# Side-chain requirements of a minibinder against TnpV

The target is the bacterial protein TnpV.

Target sequence: MFHWNAELYMDDKVKRKPARYRRIVEGRKIAGTCYCITLPANEKNCMDVYSSRQFWFRYYRELDIEIIGLAADREGARQVICQMAQDIIRDFGEMNAESVKAYFCAEKEGEDR

Starting binder sequence: MESLPQRLLREMDAAFDRIDALSDDDFDEDEAKRIFNGAMAELQRRYGMNYAEIERLILRGMQESFREDEDFSFFR

Computed backbone of the complex, before any changes:
Amino acid sequence: MFHWNAELYMDDKVKRKPARYRRIVEGRKIAGTCYCITLPANEKNCMDVYSSRQFWFRYYRELDIEIIGLAADREGARQVICQMAQDIIRDFGEMNAESVKAYFCAEKEGEDR
Amino acid sequence: MESLPQRLLREMDAAFDRIDALSDDDFDEDEAKRIFNGAMAELQRRYGMNYAEIERLILRGMQESFREDEDFSFFR
């Protein structure tokens, strides 16, 4: 199941048509491929990157995946990750698994009030 | 030399390219499913593997592809 972070990072192409790219990820009856940046499955990583093509497979249908970034292509994914890193370092002084989690989970705690 | 996961990924990507070529306006979800399921069935037959085995290798191939670009990505 996909969970969309409230403050989703996007490259320029996604920003122009965000509903289209979300539909590609969720398989909502539209053609296309894009790239998701997510909170990590493995604690060693700060984040994970997936092609939307991976989500056609049964393995991912059963996982809880939190999407924190969305890009139209691989270069866009690099740019999104770079922007995330800049923002996290600005706020926490460093980018590691803990600071990434704190950066995105602070928004969740606000929602959980 | 192309690994088995990379070979399976390349063959499956041809099916995804066909799905991506379908019309957005009247997207035929049933045709997309037929393309995906047909490609998976053909790979199972050609390589003598079940769905889960083919799935695992393709997903591994996708992960290997991201590792080739790791200058942008993740954390060693």
């Amino acid at each position: 199941m996909f969970h969309w972070n409230a403050e989703l990072y996007m490259d320029d192409k996604v920003k122009r048509k965000p509903a289209r790219y979300r539909r590609i990820v969720e398989g909502r009856k539209i053609a296309g491929t894009c790239y998701c940046i997510t909170l990590p499955a493995n604690e060693k990583n700060c984040m994970d990157v997936y092609s939307s093509r991976q989500f056609w497979f049964r393995y991912y249908r059963e996982l809880d995946i939190e999407i924190i970034g969305l890009a139209a292509d691989r270069e866009g994914a690099r740019q999104v990750i770079c922007q995330m890193a800049q923002d996290i370092i600005r706020d926490f002084g460093e980018m590691n698994a803990e600071s990434v989690k704190a950066y995105f989970c602070a928004e969740k705690e606000g929602e959980d009030r | 030399m192309e690994s088995l996961p990379q070979r399976l990924l390349r063959e499956m990507d041809a099916a995804f390219d066909r799905i991506d070529a379908l019309s957005d306006d009247d997207f035929d979800e049933d045709e997309a499913k037929r393309i995906f399921n047909g490609a998976m069935a053909e790979l199972q037959r050609r390589y003598g593997m079940n769905y889960a085995e083919i799935e695992r290798l393709i997903l591994r191939g996708m992960q290997e592809s991201f590792r080739e670009d790791e200058d942008f990505s993740f954390f060693r």

All structures and binding outcomes here are predictions drawn from a modeled interface, not measurements.

## Round 1: p.Ser65Asp

Ser65, in binder helix 3, only grazes target Arg74. Its mutation to aspartate is predicted to be tolerated, without gain. Asp65 stays at the margin of that arginine, probably too loosely placed for its charge to help. The parent sequence, meaning the best design so far, is unchanged.

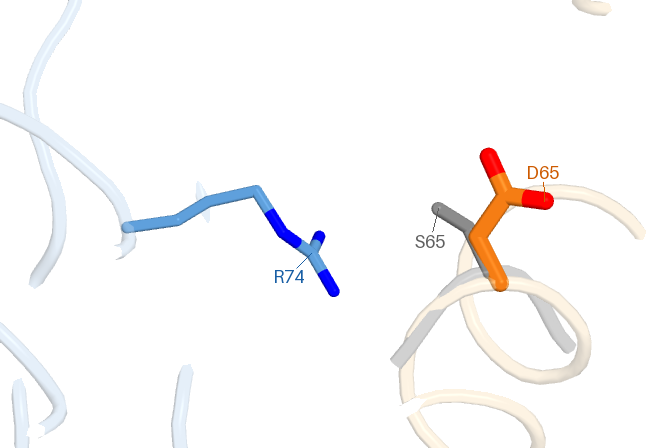
Binder p.Ser65Asp beside target Arg74, with the old side chain gray, the new one orange and the target blue. Throughout, dashed lines are the polar contacts of just the one model drawn; only those that persist from model to model count as bonds in the text.

## Round 2: p.Asp20Ala, p.Ala32Gln, p.Phe72Tyr, p.Phe74Tyr

Binder Asp20, in helix 1, hydrogen-bonds to target Gly32 and Thr33 and forms a salt bridge with Arg53. Binder Ala32 brushes target Trp56, while Phe72 and Phe74 in binder helix 4 rest on target Ile81.

The variant comes out behind in the prediction and is dropped. Gln32 reaches target Ala31 and Tyr72 adds target Arg74 and Arg78, but Tyr74 and Ala20 largely disengage. Losing the aspartate's polar network plausibly contributes.

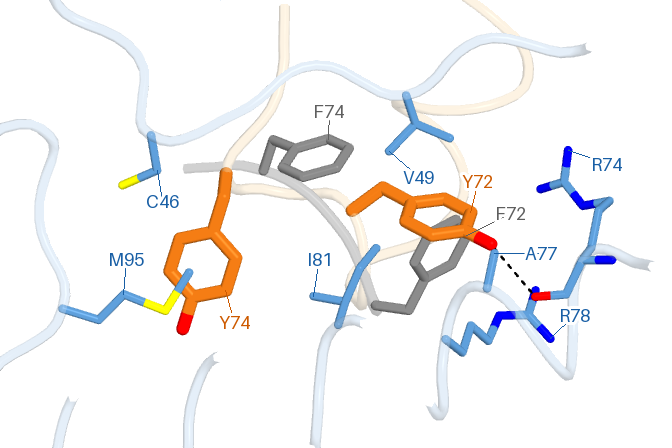
p.Phe72Tyr and p.Phe74Tyr near target Cys46, Arg74, Arg78 and Ile81.

## Round 3: p.Glu55Asp, p.Phe72Tyr

Glu55, in binder helix 3, lies against target Phe57 and Tyr59 and hydrogen-bonds to the backbone of Arg58 and Tyr59. Binder Phe72 touches target Ile81.

The pair is predicted to be severely damaging and is discarded. Asp55 keeps only target Phe57, and Tyr72 leaves target Ile81. Aspartate, one methylene shorter than glutamate, may be unable to reach the backbone, although its effect is not isolated.

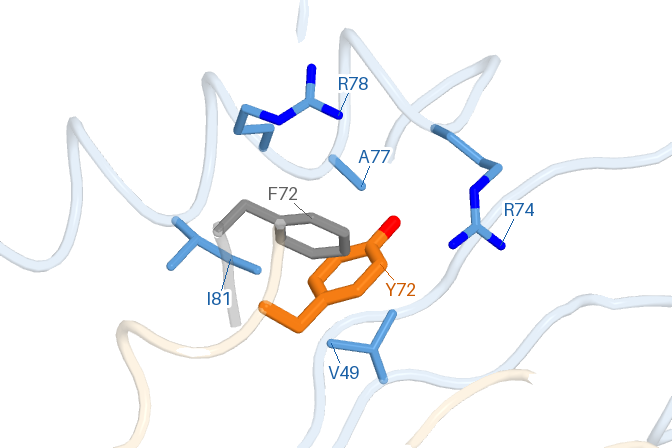
p.Phe72Tyr among target Val49, Arg74, Ala77, Arg78 and Ile81.

## Round 4: p.Ala32Val, p.Phe75Tyr

Ala32 in binder helix 2 skims target Trp56, and Phe75 in binder helix 4 sits against target Cys46, Met47 and Met95. This combination underperforms in silico and is not kept. Val32 gains packing with target Trp56, while Tyr75 shifts to target Met47, Asp48 and Val49. Its hydroxyl may suit the original nonpolar site poorly.

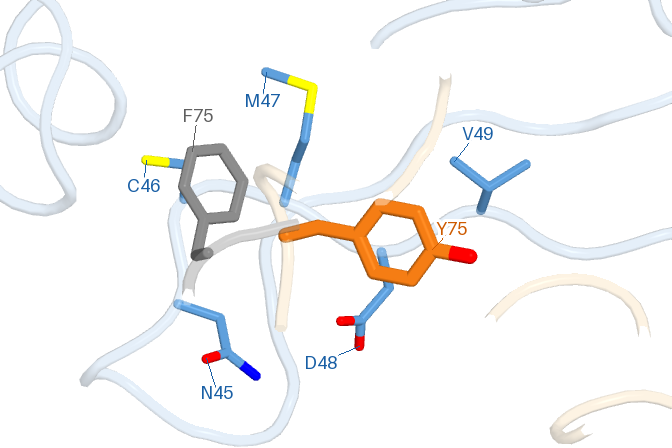
p.Phe75Tyr near target Asn45 to Val49, with the old binder overlaid on the new pose.

## Round 5: p.Ala39Ser

Ala39, in binder helix 2, has no persistent partner on the target. Serine is neutral in the calculation, and the parent sequence stands. Ser39 also lacks lasting target contact, which probably explains the indifference.

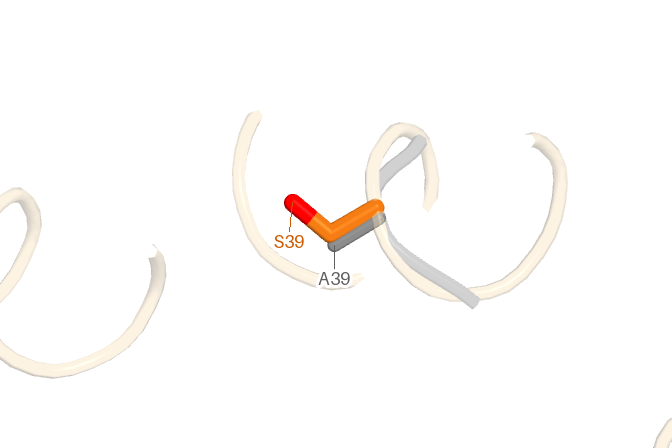
p.Ala39Ser, with no target residue near enough to draw.

## Round 6: p.Phe27Tyr, p.Asp71Leu, p.Phe75Val, p.Arg76Gln

Binder loop residue Phe27 covers target Lys29, Ile30 and Ala31. Near the binder's C-terminus, Asp71 and Arg76 are unengaged, while Phe75 meets target Cys46, Met47 and Met95.

The set is predicted to stabilize the complex and becomes the parent sequence. Tyr27 keeps the same partners, and Leu71 leans on target Arg78. Val75 makes backbone-to-backbone hydrogen bonds with target Cys46 and Met47 and contacts Ile81, while Gln76 adds a backbone hydrogen bond with target Asn45 and touches Asp48. A smaller residue at position 75 may let the main chain approach, but no single mutation can be credited.

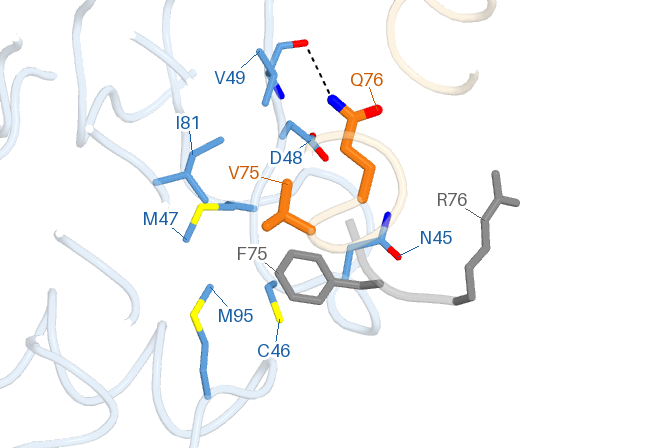
p.Phe75Val and p.Arg76Gln near target Asn45 to Val49 and Ile81, with the old binder overlaid on the new pose.

## Round 7: p.Phe16Tyr, p.Asp20Glu, p.Phe36Thr, p.Phe66Met

Binder Phe16 and Phe36 share target Trp56 and Phe57. Binder Asp20 links target Gly32, Thr33 and Arg53, and binder Phe66 contacts target Tyr35, Val49, Tyr50, Ser51 and Arg74.

The calculation disfavors the variant, which is set aside. Tyr16 and Glu20 retain only target Arg53, Thr36 trades target Phe57 for Ile30, and Met66 loses target Ser51 and Arg74. Binder Asp13 and Asp17 also lose their salt bridges, suggesting that helix 1 is less well seated.

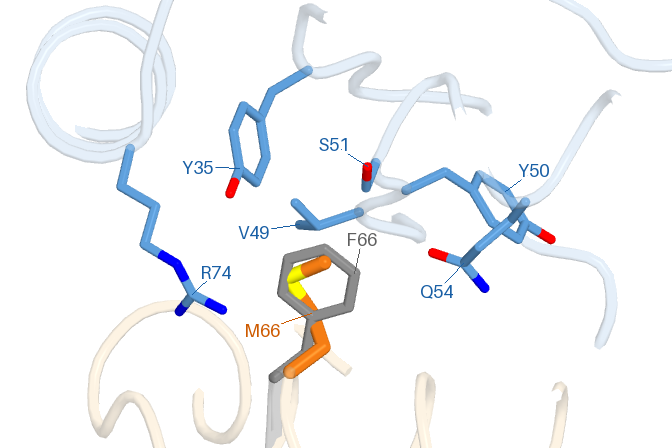
p.Phe66Met among target Tyr35, Val49, Tyr50, Ser51 and Arg74.

## Round 8: p.Glu55Asp, p.Gln76Asp

Binder Glu55 holds the backbone of target Arg58 and Tyr59, and binder Gln76 engages target Asn45 and Asp48. With both mutated, the design falls far behind in the prediction and is dropped. Asp55 loses the hydrogen bonds and Asp76 detaches. The parallel with round 3 suggests that glutamate's length matters, though both rounds include another mutation.

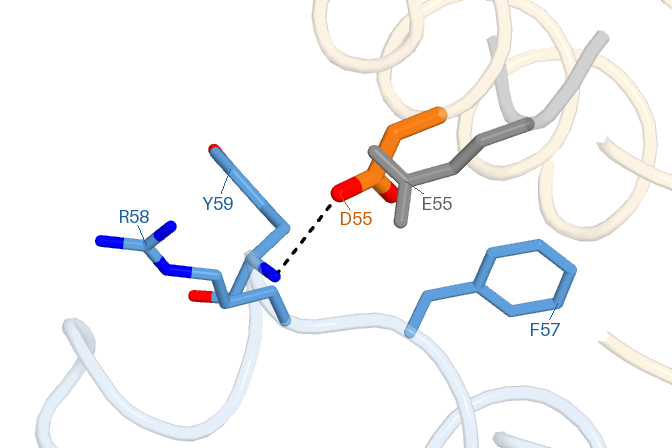
p.Glu55Asp beside target Phe57, Arg58 and Tyr59.

## Round 9: p.Asp13Trp, p.Asp20Leu, p.Tyr27Arg, p.Asp69Gln

Binder Asp13 and Asp20 pair with target Arg53, and binder Asp69 with target Arg74 and Arg78. Binder Tyr27 lies along target Lys29 to Ala31.

These mutations are predicted to destabilize the complex greatly, and none is retained. The model cannot place the binder reliably, so new contacts cannot be assigned. Removing acids and adding arginine opposite a basic surface probably spoils charge complementarity.

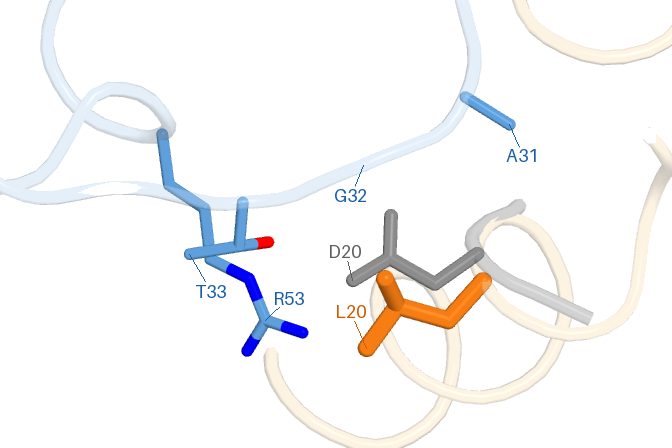
p.Asp20Leu near target Ala31, Gly32, Thr33 and Arg53, with the variant overlaid on the earlier pose.

## Round 10: p.Met62Phe

Met62, in binder helix 3, rests against target Arg53 and Gln54. Phenylalanine outperforms it in silico and enters the parent sequence. Phe62 preserves those contacts and adds target Ser51. The gain belongs to this mutation alone, probably because a broad, rigid ring fills the site better than flexible methionine.

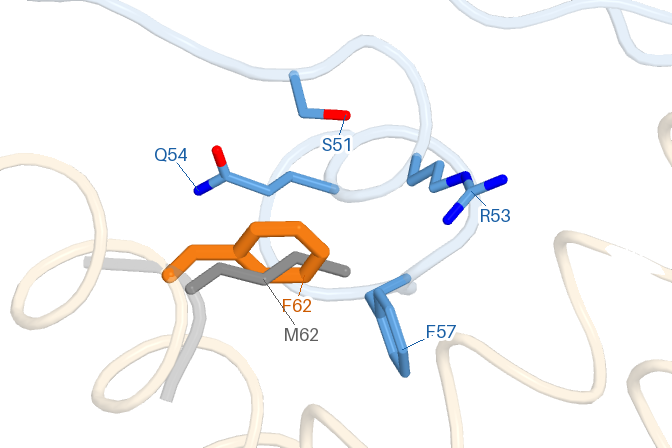
p.Met62Phe among target Ser51, Arg53, Gln54 and Phe57.

## Round 11: p.Asp13Asn

Asp13, in binder helix 1, forms a salt bridge with target Arg53. The amide is predicted to be tolerated but is not adopted. Asn13 hydrogen-bonds to the same arginine, so charge seems dispensable here, perhaps because binder Asp17 and Asp20 still supply it.

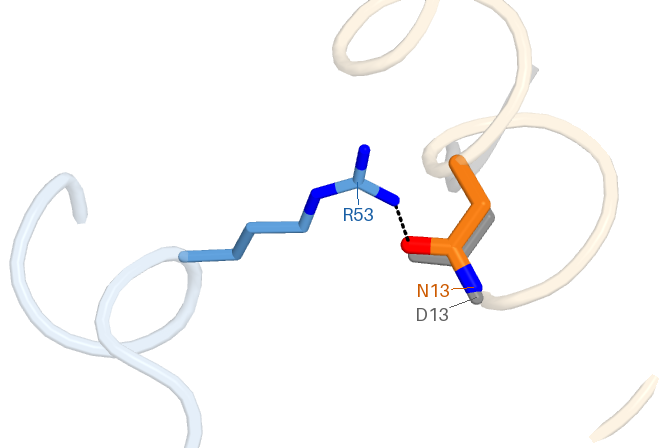
p.Asp13Asn beside target Arg53.

## Round 12: p.Leu22Trp, p.Phe36Tyr, p.Phe72Glu, p.Phe74Val

In the binder, Leu22 grazes target Ala31, Phe36 meets target Trp56 and Phe57, Phe72 touches target Val49, and Phe74 contacts target Ile81 and Met95.

Strongly disfavored by the calculation, the set is discarded. Tyr36 adds target Ile30, but Trp22 and Glu72 find no stable partner, and Val74 keeps only target Ile81. Binder Phe16 also leaves target Trp56 and Phe57. Poorer hydrophobic packing in separate regions is a likely cause.

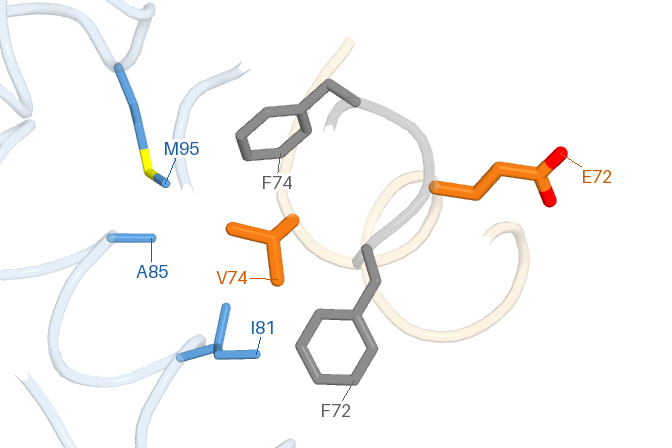
p.Phe74Val and p.Phe72Glu near target Ile81, Ala85 and Met95, with the old binder overlaid on the new pose.

## Round 13: p.Phe36Arg, p.Phe66Tyr

Phe36 in binder helix 2 lies on target Trp56 and Phe57, and Phe66 in binder helix 3 on target Tyr35, Val49, Tyr50 and Arg74.

The pair is predicted to be advantageous and is carried forward. Arg36 still packs against target Trp56. Tyr66 retains target Val49 and Tyr50 and hydrogen-bonds to target Gln54 and the Ser51 backbone. A well-partnered hydroxyl could explain the gain, as could arginine's general tendency to stack on tryptophan; the contributions are not separated.

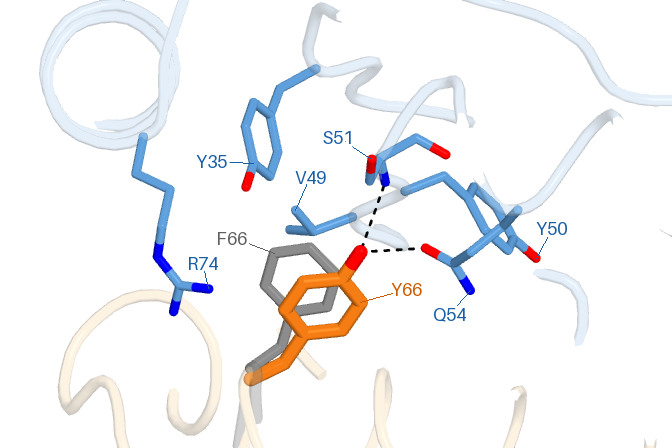
p.Phe66Tyr among target Tyr35, Val49, Tyr50, Ser51 and Gln54.

## Round 14: p.Ile58Leu

Ile58, in binder helix 3, presses against target Phe57. Its isomer comes out behind in the prediction, so isoleucine stays. Leu58 still reaches that ring, but binder Met12 and Met40 lose target Trp56. The altered branching may disturb neighboring packing.

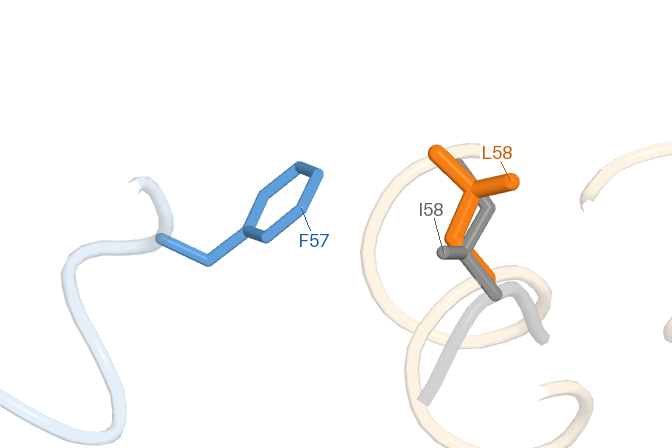
p.Ile58Leu beside target Phe57.

## Round 15: p.Ile58Phe

The same binder isoleucine, facing target Phe57, now becomes aromatic. This mutation is predicted to be highly damaging and is rejected. Phe58 contacts target Phe57 while binder Phe16 loses it, suggesting crowding. Together with round 14, this implies that shape matters here beyond hydrophobicity.

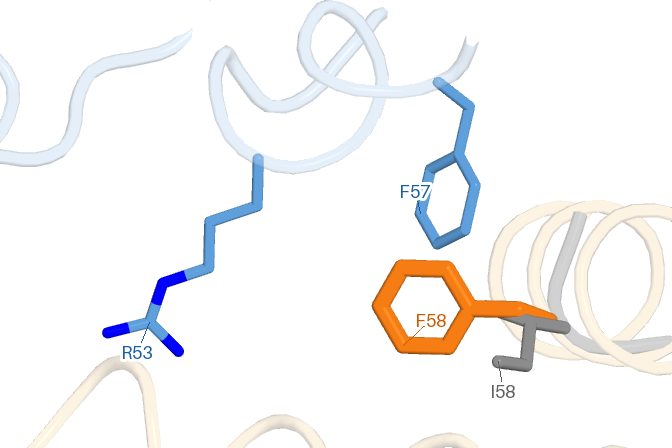
p.Ile58Phe beside target Arg53 and Phe57.

## Round 16: p.Leu22Phe, p.Phe62Tyr

Binder loop residue Leu22 brushes target Ala31, and binder Phe62 covers target Ser51, Arg53 and Gln54. The variant comes out about level in the prediction, leaving the parent sequence in place. Phe22 remains peripheral, and Tyr62 keeps target Ser51 and Gln54, though not Arg53. Either ring apparently serves at position 62.

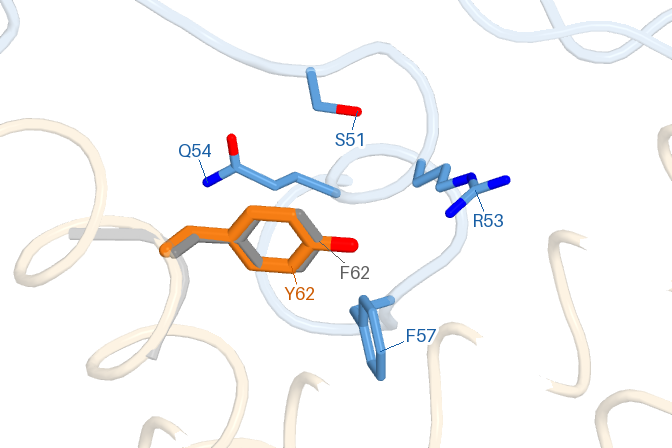
p.Phe62Tyr among target Ser51, Arg53, Gln54 and Phe57.

## Round 17: p.Asn37Phe, p.Tyr51Trp, p.Ser65Gln, p.Val75Asn

Binder Asn37 and Tyr51 only skim target Trp56. Binder Ser65 now hydrogen-bonds to target Arg74, and binder Val75 holds target Cys46, Met47 and Ile81.

The design underperforms by a wide margin in silico and is dropped. Phe37 and Trp51 settle on target Trp56, but Gln65 and Asn75 lose their hold. Extra aromatic packing seemingly cannot compensate for the lost anchors.

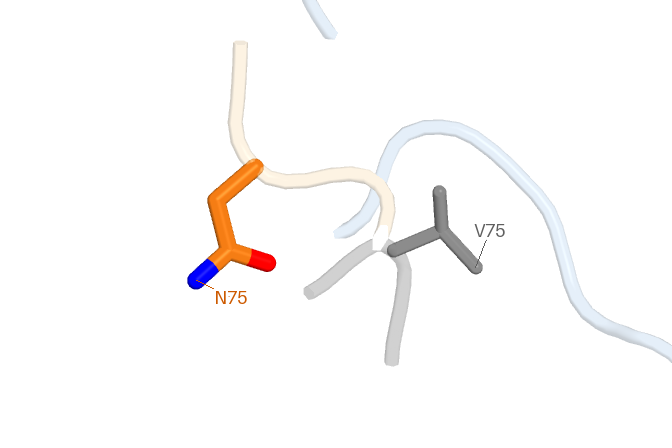
p.Val75Asn, with the old binder overlaid on the new pose and no target residue near enough to draw.

## Round 18: p.Asp17Ser, p.Asp20Pro, p.Gln63Glu, p.Ser65Ile

Binder Asp17 and Asp20 pair with target Arg53, with Asp20 also bonding to target Gly32 and Thr33. Binder Gln63 grazes target Gln54, and binder Ser65 bonds to target Arg74.

The calculation heavily disfavors this set, which is not kept. None of the new residues makes more than glancing contact, and binder Phe16 loses target Trp56 and Phe57. Lost polar bonds probably contribute, and proline may distort helix 1.

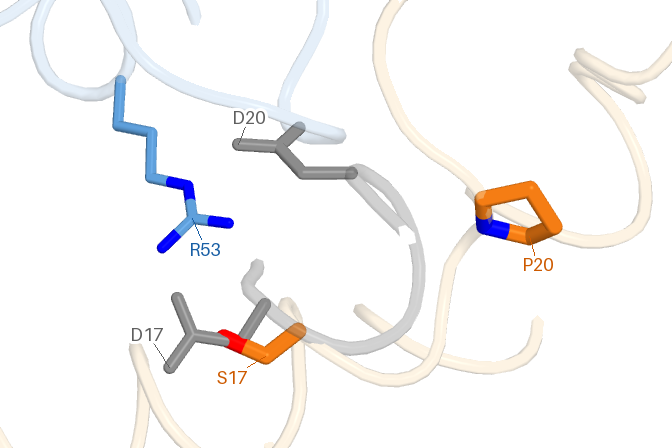
p.Asp20Pro and p.Asp17Ser near target Arg53, with the old binder overlaid on the new pose.

## Round 19: p.Ile19Tyr

Ile19, in binder helix 1, scarcely reaches target Ala31. Tyrosine is predicted to destabilize the complex and is not adopted. Tyr19 packs against target Ile30 and Ala31, but binder Asp20 loses its bond to target Thr33, and binder Phe16 leaves target Phe57. The larger ring appears to gain contacts at its neighbors' expense.

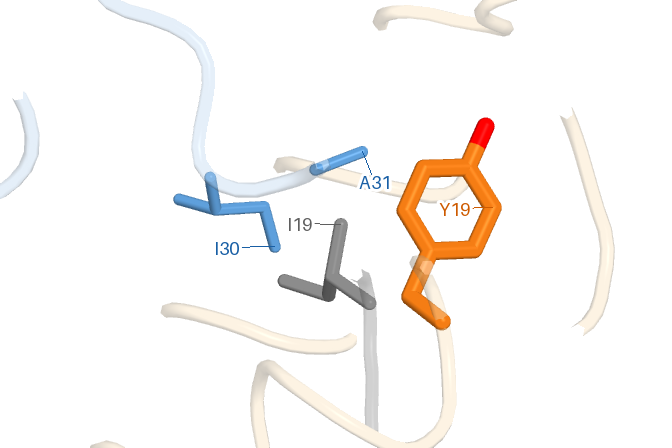
p.Ile19Tyr beside target Ile30 and Ala31.

## The resulting design and what the predictions favor

The best design arises in round 13 and comes out far ahead of the start in the prediction, with a confidently modeled interface. It carries p.Phe27Tyr, p.Phe36Arg, p.Met62Phe, p.Phe66Tyr, p.Asp71Leu, p.Phe75Val and p.Arg76Gln.

Final binder sequence: MESLPQRLLREMDAAFDRIDALSDDDYDEDEAKRIRNGAMAELQRRYGMNYAEIERLILRGFQESYREDELFSFVQ

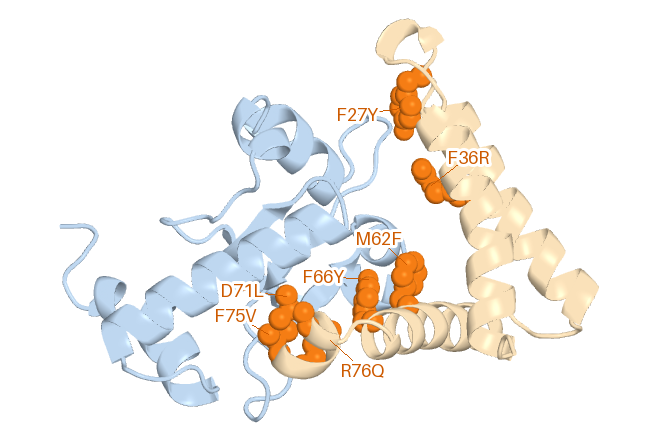
The final complex, with the target pale blue, the binder pale orange and side chains differing from the start as orange spheres.

The predictions favor acidic binder residues opposite the target's arginines: Asp17 and Asp20 at target Arg53, and Asp69 at target Arg74 and Arg78. A neutral hydrogen-bonding residue suffices at binder position 13. Around target Trp56 and Phe57, they favor closely fitted nonpolar binder residues, namely Phe16, Met40 and Ile58, with Glu55 long enough to reach the adjacent target backbone.

Elsewhere on the binder, the preferred pattern is an aromatic ring at positions 27 and 62, a hydrogen-bonding tyrosine at 66, and a hydrophobic helix 4 whose compact Val75 pairs with the backbone of target Cys46 and Met47. Only the preferences at binder positions 13, 19, 58 and 62 rest on single mutations; the others are inferred from contacts and grouped changes.

The calculations argue against replacing binder Asp20, shortening Glu55, reshaping Ile58, placing tyrosine at position 19, or introducing polar side chains at 72 and 75. New contacts seem to offer little when they displace established ones.